# Fitting a minibinder to a phospholipase D family protein

The binder covers a surface formed by two short helices, the proline-containing loop between them and a neighboring strand, where small hydrophobic side chains lie among a few charged ones. This surface belongs to a phospholipase D family protein from Alphaproteobacteria, and the sequence used may represent just one domain of it.

Target sequence: MIDISTGRDVERLLERAIARPDRLTDVALCAPFIDEPMMERIARLAVATRRAACGFRIVTSSAAAVALLARLPEPTAFWRKVVVANDRVHAKVYVVTPRGRGLARAIVTSANLTRRGVAGNFELGVSATSATPQGCHVVRAAREFIGRVAA

The starting design, a 90-residue minibinder: SEDDDFFDGLLDIIADADPDDSDFDEDDPKVKKQLKKFLKYTKRKGYKKFKKELAKRVAKRASKLKIGKKSFNQSAVNLLNFLGDYYVRN

In silico complex, binder last:
């Protein structure tokens, strides 16, 4: 399935991941900008996924990485591996992978991880799920992109 | 104050660091001096408070830079990661 996406779809993706990380095996996020309110939410997501044995990775600007690392609890060695600074990234890509038979989802969008990105601004993007071959292709490509910029 | 001198020393280490080199030499006298102060600070104030205060001061100094903000912030990530590993060992 491939559909047009707004910033609200990003917020829903994050809310669902925080609420039920046990239904997910992986969360991969990529965005250059994270504001203060979203920083707290991303930190909660990171902790929730760790508790649920769900993979977590975020690629962001060095400025955002400093702020996020400061909010995360011990152990710091763990967060060092999953909070990746890359100042050459400008893409906004969010991927969740289900445990078992659920649908994977990728959102490729103009929306950053900011209050304005998820709620305030007019944002546009594409949402894809693994429900169709075309959606699977987009999800795989988005996941591979995040893996490449995290290296 | 003594805390201000400590954080200024860390910010100077960040400013002088190579952003492409994530390693810091524990035997470098400049680094070693700050590591001793780091352990004292974290015993007194806690590691969570240290990270919050360092992040605040990094952001403030970076905002005043006309050039090199990205390099400075990358070196701050590298130092935070190094100090996190050091803290666990000690």
């Amino acid at each position: 399935m491939i559909d047009i996406s707004t910033g609200r779809d990003v917020e829903r993706l994050l809310e669902r991941a925080i609420a039920r990380p046990d239904r997910l095996t992986d969360v991969a996020l990529c965005a250059p900008f994270i504001d203060e309110p979203m920083m707290e939410r991303i930190a909660r997501l990171a902790v929730a996924t760790r508790r649920a044995a769900c993979g977590f990775r975020i690629v962001t600007s060095s400025a955002a990485a400093v702020a996020l690392l400061a909010r995360l609890p011990e152990p710091t060695a763990f967060w060092r591996k999953v909070v990746v600074a890359n100042d050459r990234v400008h893409a906004k890509v969010y991927v969740v992978t289900p445990r078992g038979r659920g649908l994977a989802r990728a959102i490729v969008t103009s929306a950053n991880l900011t209050r304005r990105g998820v709620a305030g601004n007019f944002e546009l993007g594409v949402s894809a799920t693994s429900a169709t071959p075309q959606g699977c292709h987009v999800v795989r490509a988005a996941r591979e992109f995040i893996g490449r910029v995290a290296a | 104050s003594e805390d201000d001198d400590f954080f200024d020393g860390l910010l100077d280490i960040i400013a002088d660091a190579d952003p492409d080199d994530s390693d810091f030499d524990e035997d470098d006298p400049k680094v070693k001096k700050q590591l001793k102060k780091f352990l004292k600070y974290t015993k007194r104030k806690g590691y969570k408070k240290f990270k919050k205060e360092l992040a605040k001061r990094v952001a403030k100094r970076a905002s005043k830079l006309k050039i090199g903000k990205k390099s400075f912030n990358q070196s701050a990530v590298n130092l935070l990661n190094f100090l996190g590993d050091y803290y666990v060992r000690n």

All structures and effects described here are computed, by modelling each complex and comparing the predicted interfaces, and none is measured. Each mutant is built on the best design so far, called the reference, and judged against it.

The binder engages the target through its third and fourth helices. From helix 3, Tyr47 rests on target Thr76 and Lys51 reaches the end of the first of the two target helices. Helix 4 runs across the site, from binder Lys70 against target Asp87 to binder Tyr87 against target Glu74.

## Helix 4 and a binder loop

Introduced into the binder, A76K gives a predicted affinity that is severely compromised. Binder Ala76, on helix 4, only grazes target Val66, and with lysine in its place the model finds no reliable binding arrangement. A long, charged side chain probably fits poorly beside this hydrophobic spot.

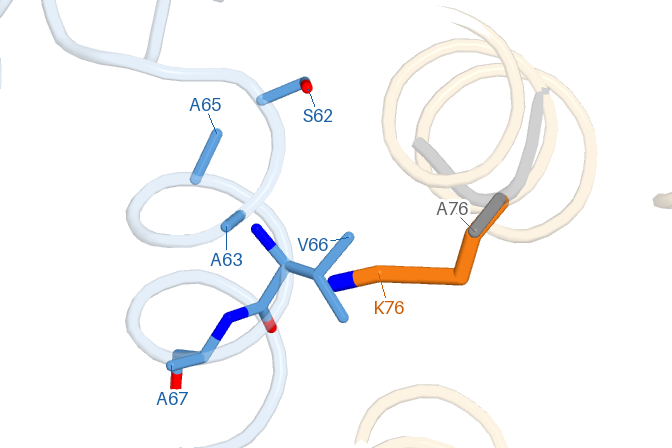
A76K overlaid on the reference pose near target Ser62, Ala63 and Val66, with the old side chain in gray, the new one in orange and target residues in blue. Each close-up shows one of several predicted models, with close polar atoms joined by dashes; the text follows the consensus of the predictions, so the two can differ.

In terms of predicted binding, D23S is an improvement over the reference. Binder position 23 lies in a loop and makes no lasting contact with the target as either aspartate or serine. Elsewhere, binder Val77 loses its contact with target Ala85, and binder Gly84 loses a backbone hydrogen bond to target Thr76. These changes do not explain the gain. The mutant becomes the reference.

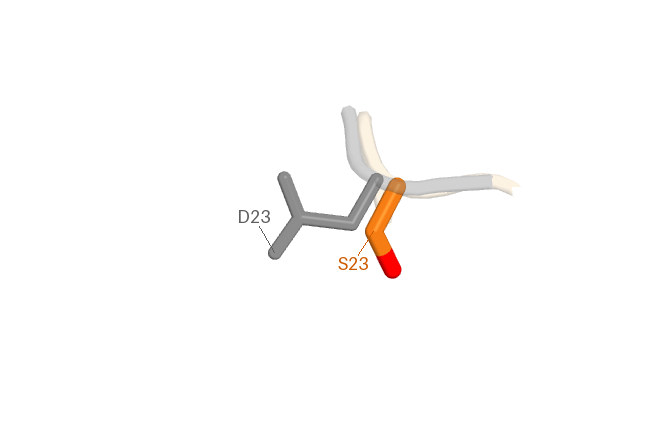
D23S, with no target residue near enough to be drawn.

## Helix 3 and the far end of helix 4

If this binder is edited by K51W/N73I, it is expected to bind far less strongly. In the reference, binder Lys51 lies against target Ala70 and hydrogen-bonds to the backbone of Leu69 and Leu72, while binder Asn73 sits on target Ser62 and Ala63. The mutant cannot be placed with confidence. Tryptophan lacks lysine's flexible reach and charged tip, but the isoleucine may share the blame.

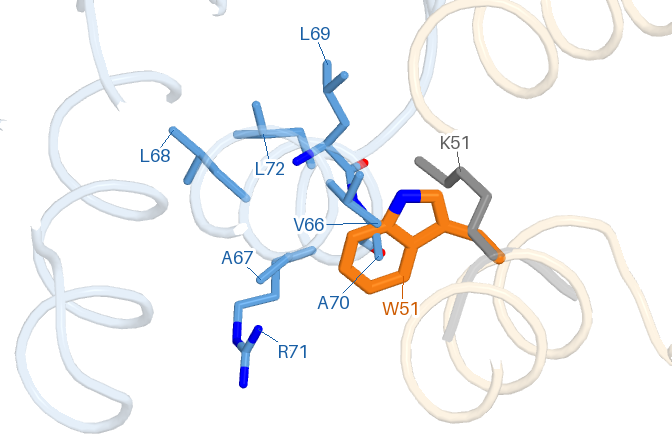
K51W overlaid on the reference pose near target Leu69, Ala70 and Leu72.

The K48R/K51L mutant is predicted to underperform the reference by a wide margin. Binder Lys48 has no persistent target contact, and arginine keeps its charge. Leucine at 51, however, cannot donate side-chain hydrogen bonds to the target backbone. No dependable complex emerges, and the loss of Lys51 is the likelier cause, although the pair does not isolate it.

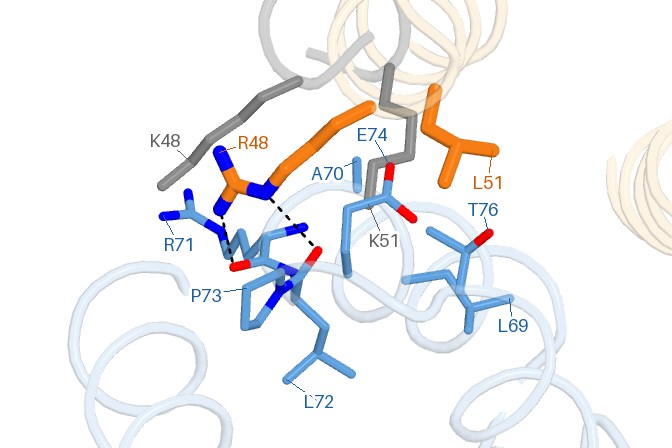
K48R/K51L beside the target stretch from Leu69 to Glu74, and Thr76.

Following D85F, predicted binding is sharply reduced. Binder Asp85, on helix 4, forms a salt bridge with target Arg80. Phenylalanine replaces the negative charge with a bulky ring, and the position of the binder becomes uncertain. This single substitution suggests that an acid suits the site much better than an aromatic group.

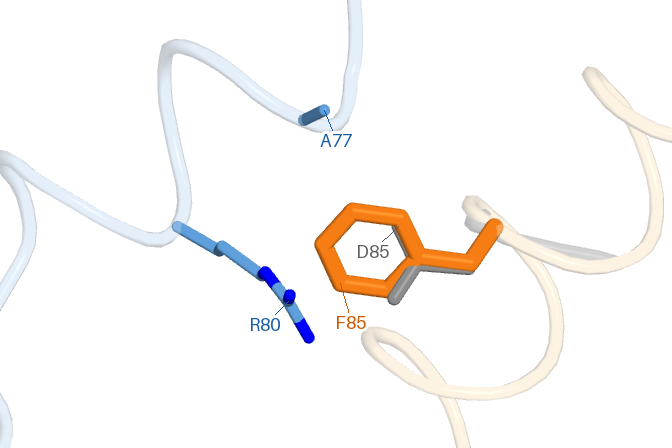
D85F overlaid on the reference pose beside target Ala77 and Arg80.

Introducing K51F/G84Q leaves the computed affinity badly compromised. Phenylalanine cannot make the hydrogen bonds of binder Lys51, and glutamine adds a side chain where binder Gly84 just brushes target Thr76. The model settles on no convincing complex. Lost bonding, crowding or both could be responsible.

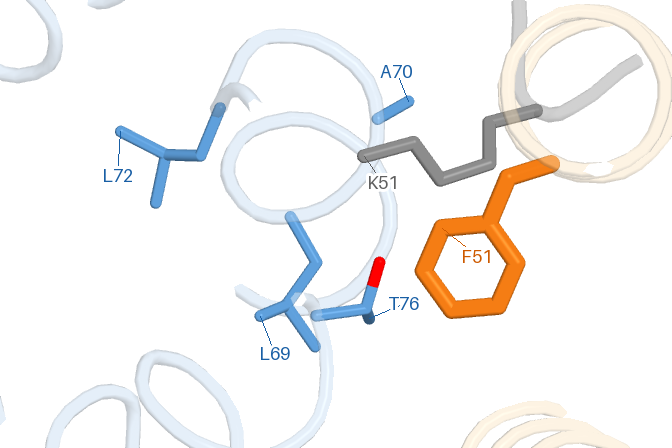
K51F near target Leu69, Ala70, Leu72 and Thr76.

For predicted binding, K48L/D85E is a large improvement over the reference. Binder Leu48 lies against target Pro73, giving a hydrophobic contact where lysine had no steady partner. Glu85 keeps the salt bridge to target Arg80 with a side chain one methylene longer. In addition, binder Tyr47 and Tyr87 now meet target Pro75, and binder Val77 regains target Ala85. The binder appears to seat better around the target's proline-containing loop, though neither substitution can be credited alone. Both are carried forward in the new reference.

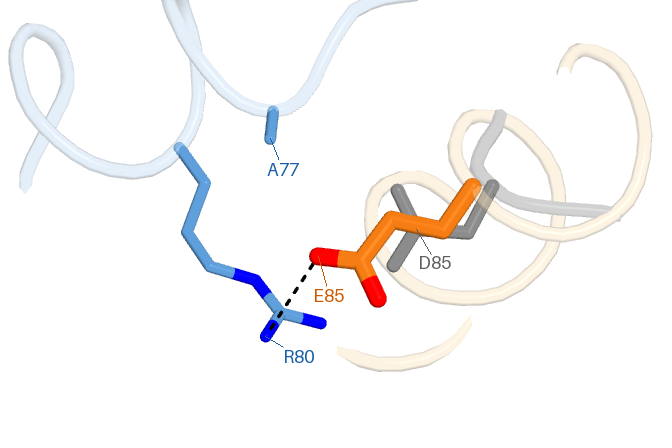
D85E beside target Ala77 and Arg80.

With Y47I, the binder is expected to bind about as strongly as the reference. Binder Tyr47 rests on target Pro75, whereas isoleucine touches neighboring Glu74. Binder Tyr87 and Val88 lose their contacts with Pro75, while binder Glu85 gains packing against target Arg80. These shifts may roughly cancel, and the aromatic ring at 47 seems dispensable here. The reference keeps its tyrosine.

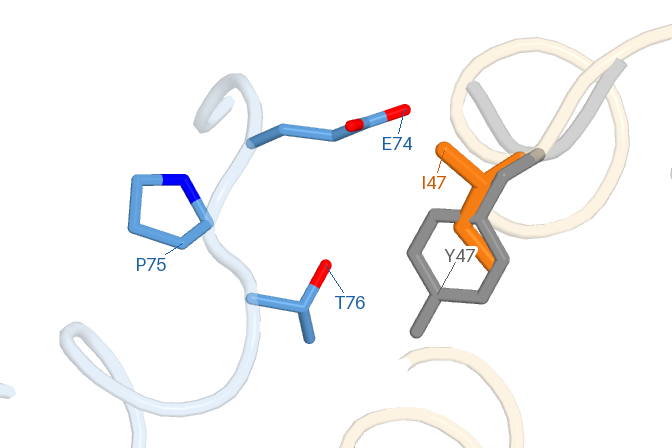
Y47I beside target Glu74, Pro75 and Thr76.

## Along helix 4

In the model, the K70R/G84Y mutant falls far short of the reference in binding. Binder Lys70 lies against target Asp87, and binder Gly84 now makes only glancing contact with target Pro75. The mutant has no well-defined placement. Arginine preserves the charge at 70, so a tyrosine ring crowding the target loop is the more obvious suspect, but neither change is tested separately.

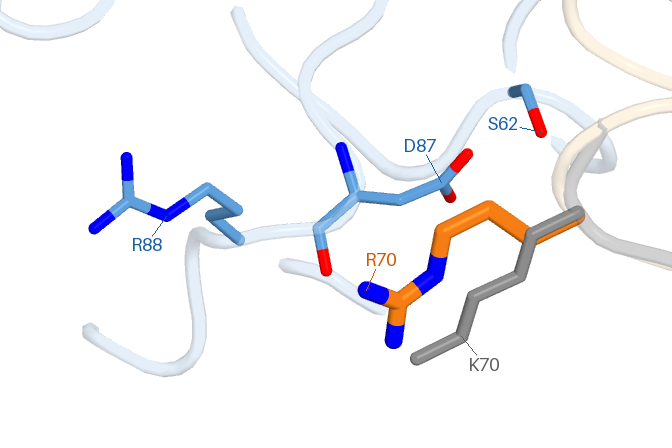
K70R overlaid on the reference pose near target Ser62, Asp87 and Arg88.

After Q74F/E85F, computed binding is greatly reduced. Binder Gln74 lightly touches target Ser62 and Ala85, and binder Glu85 pairs with target Arg80. With phenylalanine at both positions, no trustworthy complex is found. The result agrees with D85F, which also removes the acid, and leaves the effect of Q74F unknown.

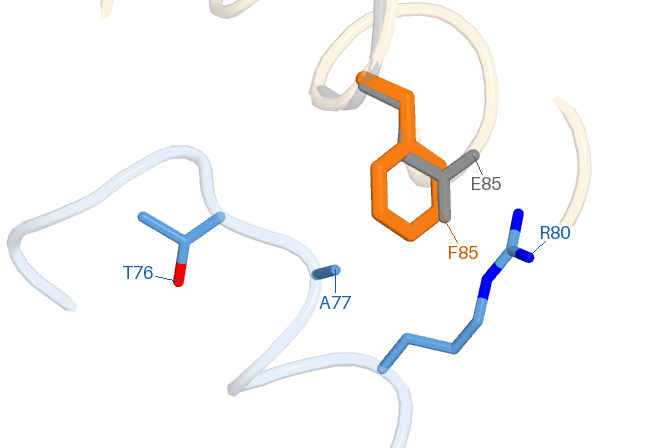
E85F overlaid on the reference pose near target Thr76, Ala77 and Arg80.

Introduced alone, N73L gives a predicted affinity that is compromised. Leucine touches the same target residues as binder Asn73, namely Ser62 and Ala63. Binder Glu85 even gains packing against target Arg80, and binder Val88 against target Thr76, so the contacts do not account for the decline. One possibility is that the surroundings of the serine hydroxyl favor a polar neighbor.

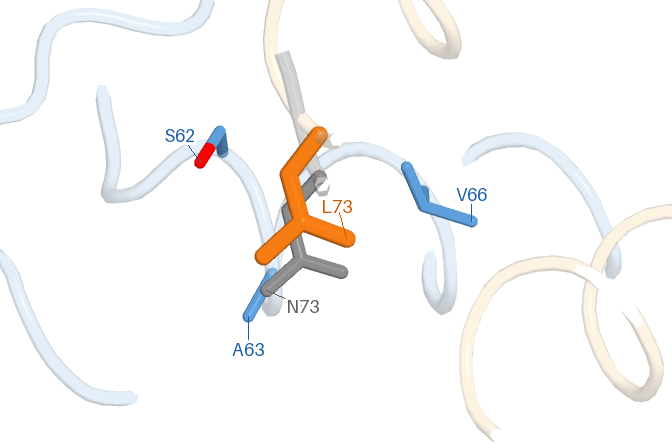
N73L beside target Ser62, Ala63 and Val66.

## Both helices around target Val66 and Leu69

In terms of modelled binding, K51I is a long step backward from the reference. Isoleucine offers a hydrophobic surface to target Ala70 but cannot hydrogen-bond to the backbone of Leu69 and Leu72, and the binder is no longer reliably positioned. Here the change at binder position 51 is isolated. Backbone carbonyls at the end of a helix often lack partners, and the ammonium group of lysine is probably well suited to cap them.

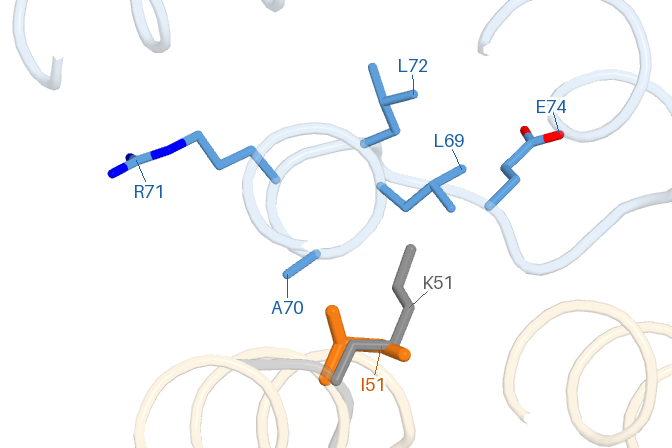
K51I overlaid on the reference pose near target Leu69, Ala70, Leu72 and Glu74.

If the binder carries K51A, it is predicted to bind much less strongly. A complex is still modelled, and binder Ala51 keeps the contact with target Ala70, but the hydrogen bonds are gone. Helix 4 also loosens, as binder Val77 leaves target Ala85 and binder Leu80 leaves target Val66. Since a small side chain fares badly too, bulk alone cannot explain the results at 51. The common feature is loss of lysine's long, charged hydrogen-bond donor.

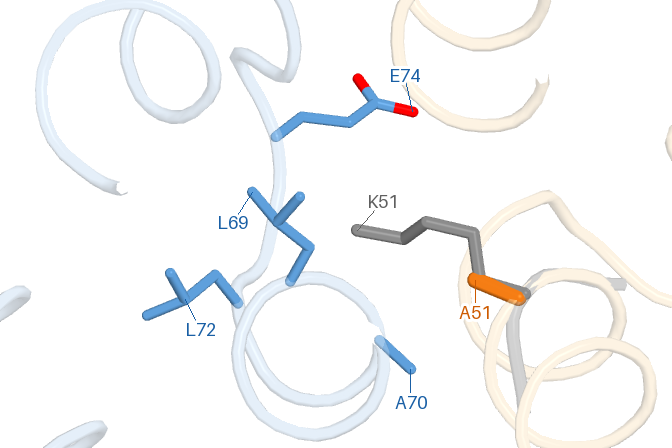
K51A beside target Leu69, Ala70, Leu72 and Glu74.

The V77M/E85P mutant's predicted binding lags far behind that of the reference. Binder Val77 fits against target Ser62, Ala65 and Ala85, where the longer methionine may lack room. Proline at binder position 85 removes the salt bridge to target Arg80 and is likely to distort helix 4. Either could explain why the model finds no credible arrangement.

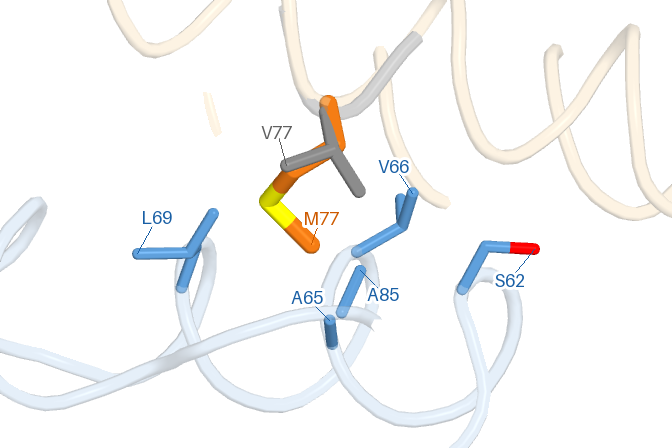
V77M overlaid on the reference pose near target Ser62, Ala65, Val66 and Ala85.

Following A55M, expected binding is strongly reduced. Binder Ala55, on helix 3, skims target Val66 and Ala70, and with methionine the docking becomes uncertain. Although methionine matches the hydrophobic character of these neighbors, the gap is probably too narrow for it.

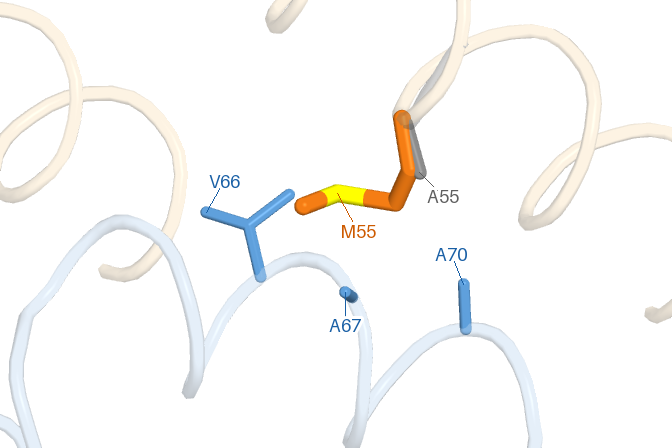
A55M overlaid on the reference pose near target Val66, Ala67 and Ala70.

## The middle of helix 4 and the interface edges

Placed in the binder, N81F gives a predicted affinity that is improved. Binder Asn81 contacts only target Arg80. Phenylalanine keeps that contact and extends to target Leu69, Thr76 and Trp79. The ring apparently fills a largely hydrophobic recess between the two target helices that the short, polar asparagine leaves open. This mutant becomes the reference.

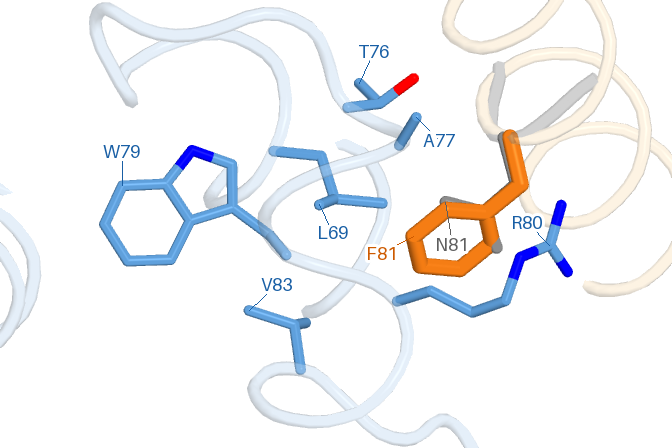
N81F among target Leu69, Thr76, Trp79 and Arg80.

For computed binding, L48T/N73S is neither a gain nor a loss relative to the reference. Binder Leu48 by now only brushes target Ala70 and Leu72, and threonine makes no sustained contact. Binder Ser73 keeps target Ser62 but gives up Ala63. Meanwhile, binder Val58 gains target Val66 and binder Leu80 gains target Thr76. Small polar residues thus seem tolerated at these edges, at least together. The reference is unchanged.

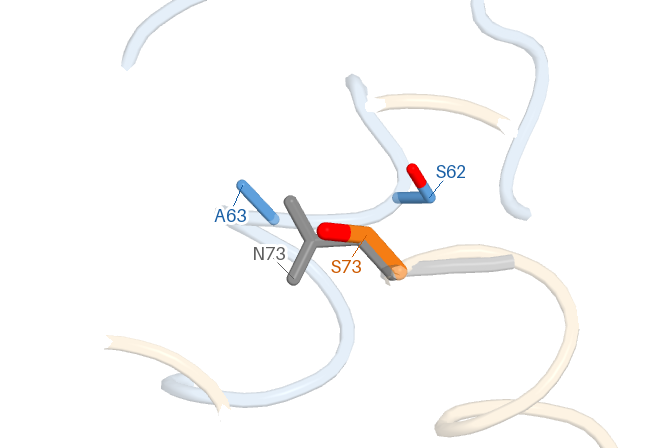
N73S beside target Ser62 and Ala63.

## What the target asks of a binder

The best design carries D23S/K48L/N81F/D85E. It is predicted to bind far better than the starting design, and its interface is modelled with confidence.

Final sequence: SEDDDFFDGLLDIIADADPDDSSFDEDDPKVKKQLKKFLKYTKRKGYLKFKKELAKRVAKRASKLKIGKKSFNQSAVNLLFFLGEYYVRN

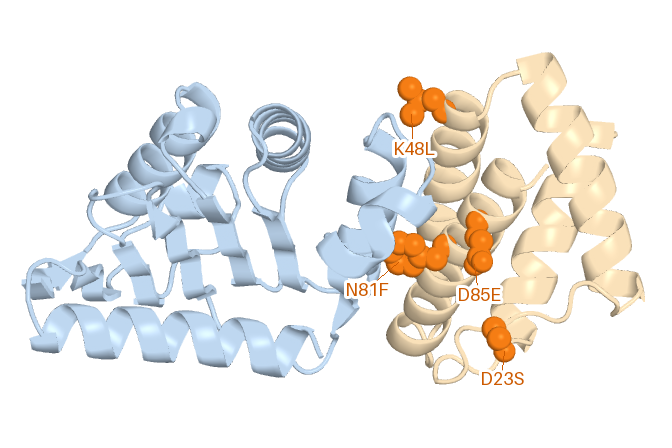
The whole final complex, with the target in pale blue, the binder in pale orange and the side chains that differ from the start as orange spheres.

The predictions favor lysine at binder position 51, which in the final complex hydrogen-bonds to the backbone of target Leu69, Leu72 and Glu74. They also favor phenylalanine at 81, set against target Leu69, Thr76, Trp79 and Arg80. Beside it, the aliphatic binder residues Val77 and Leu80 cover target Ser62, Ala85, Val66 and Leu69.

An acid is favored at binder position 85, although the final model shows Glu85 against target Ala77 without the earlier salt bridge to Arg80. Binder Tyr47, Tyr87 and Val88 gather around target Pro75, and Tyr47 also hydrogen-bonds to Thr76. At the other end, binder Lys70 meets target Asp87, and a small polar residue appears to suit position 73. Positions 47 and 48 seem to allow some variation, and Ser23 is favored for reasons the contacts do not reveal.

The predictions argue against replacing binder Lys51 with a nonpolar residue, putting phenylalanine at 85 or leucine at 73, and placing long side chains at Ala55 or Ala76. Gly84 is probably best kept small, though that evidence comes only from paired substitutions. Added hydrophobic bulk is favored where the target appears to have room for it, as in the recess beside its Leu69 and Trp79.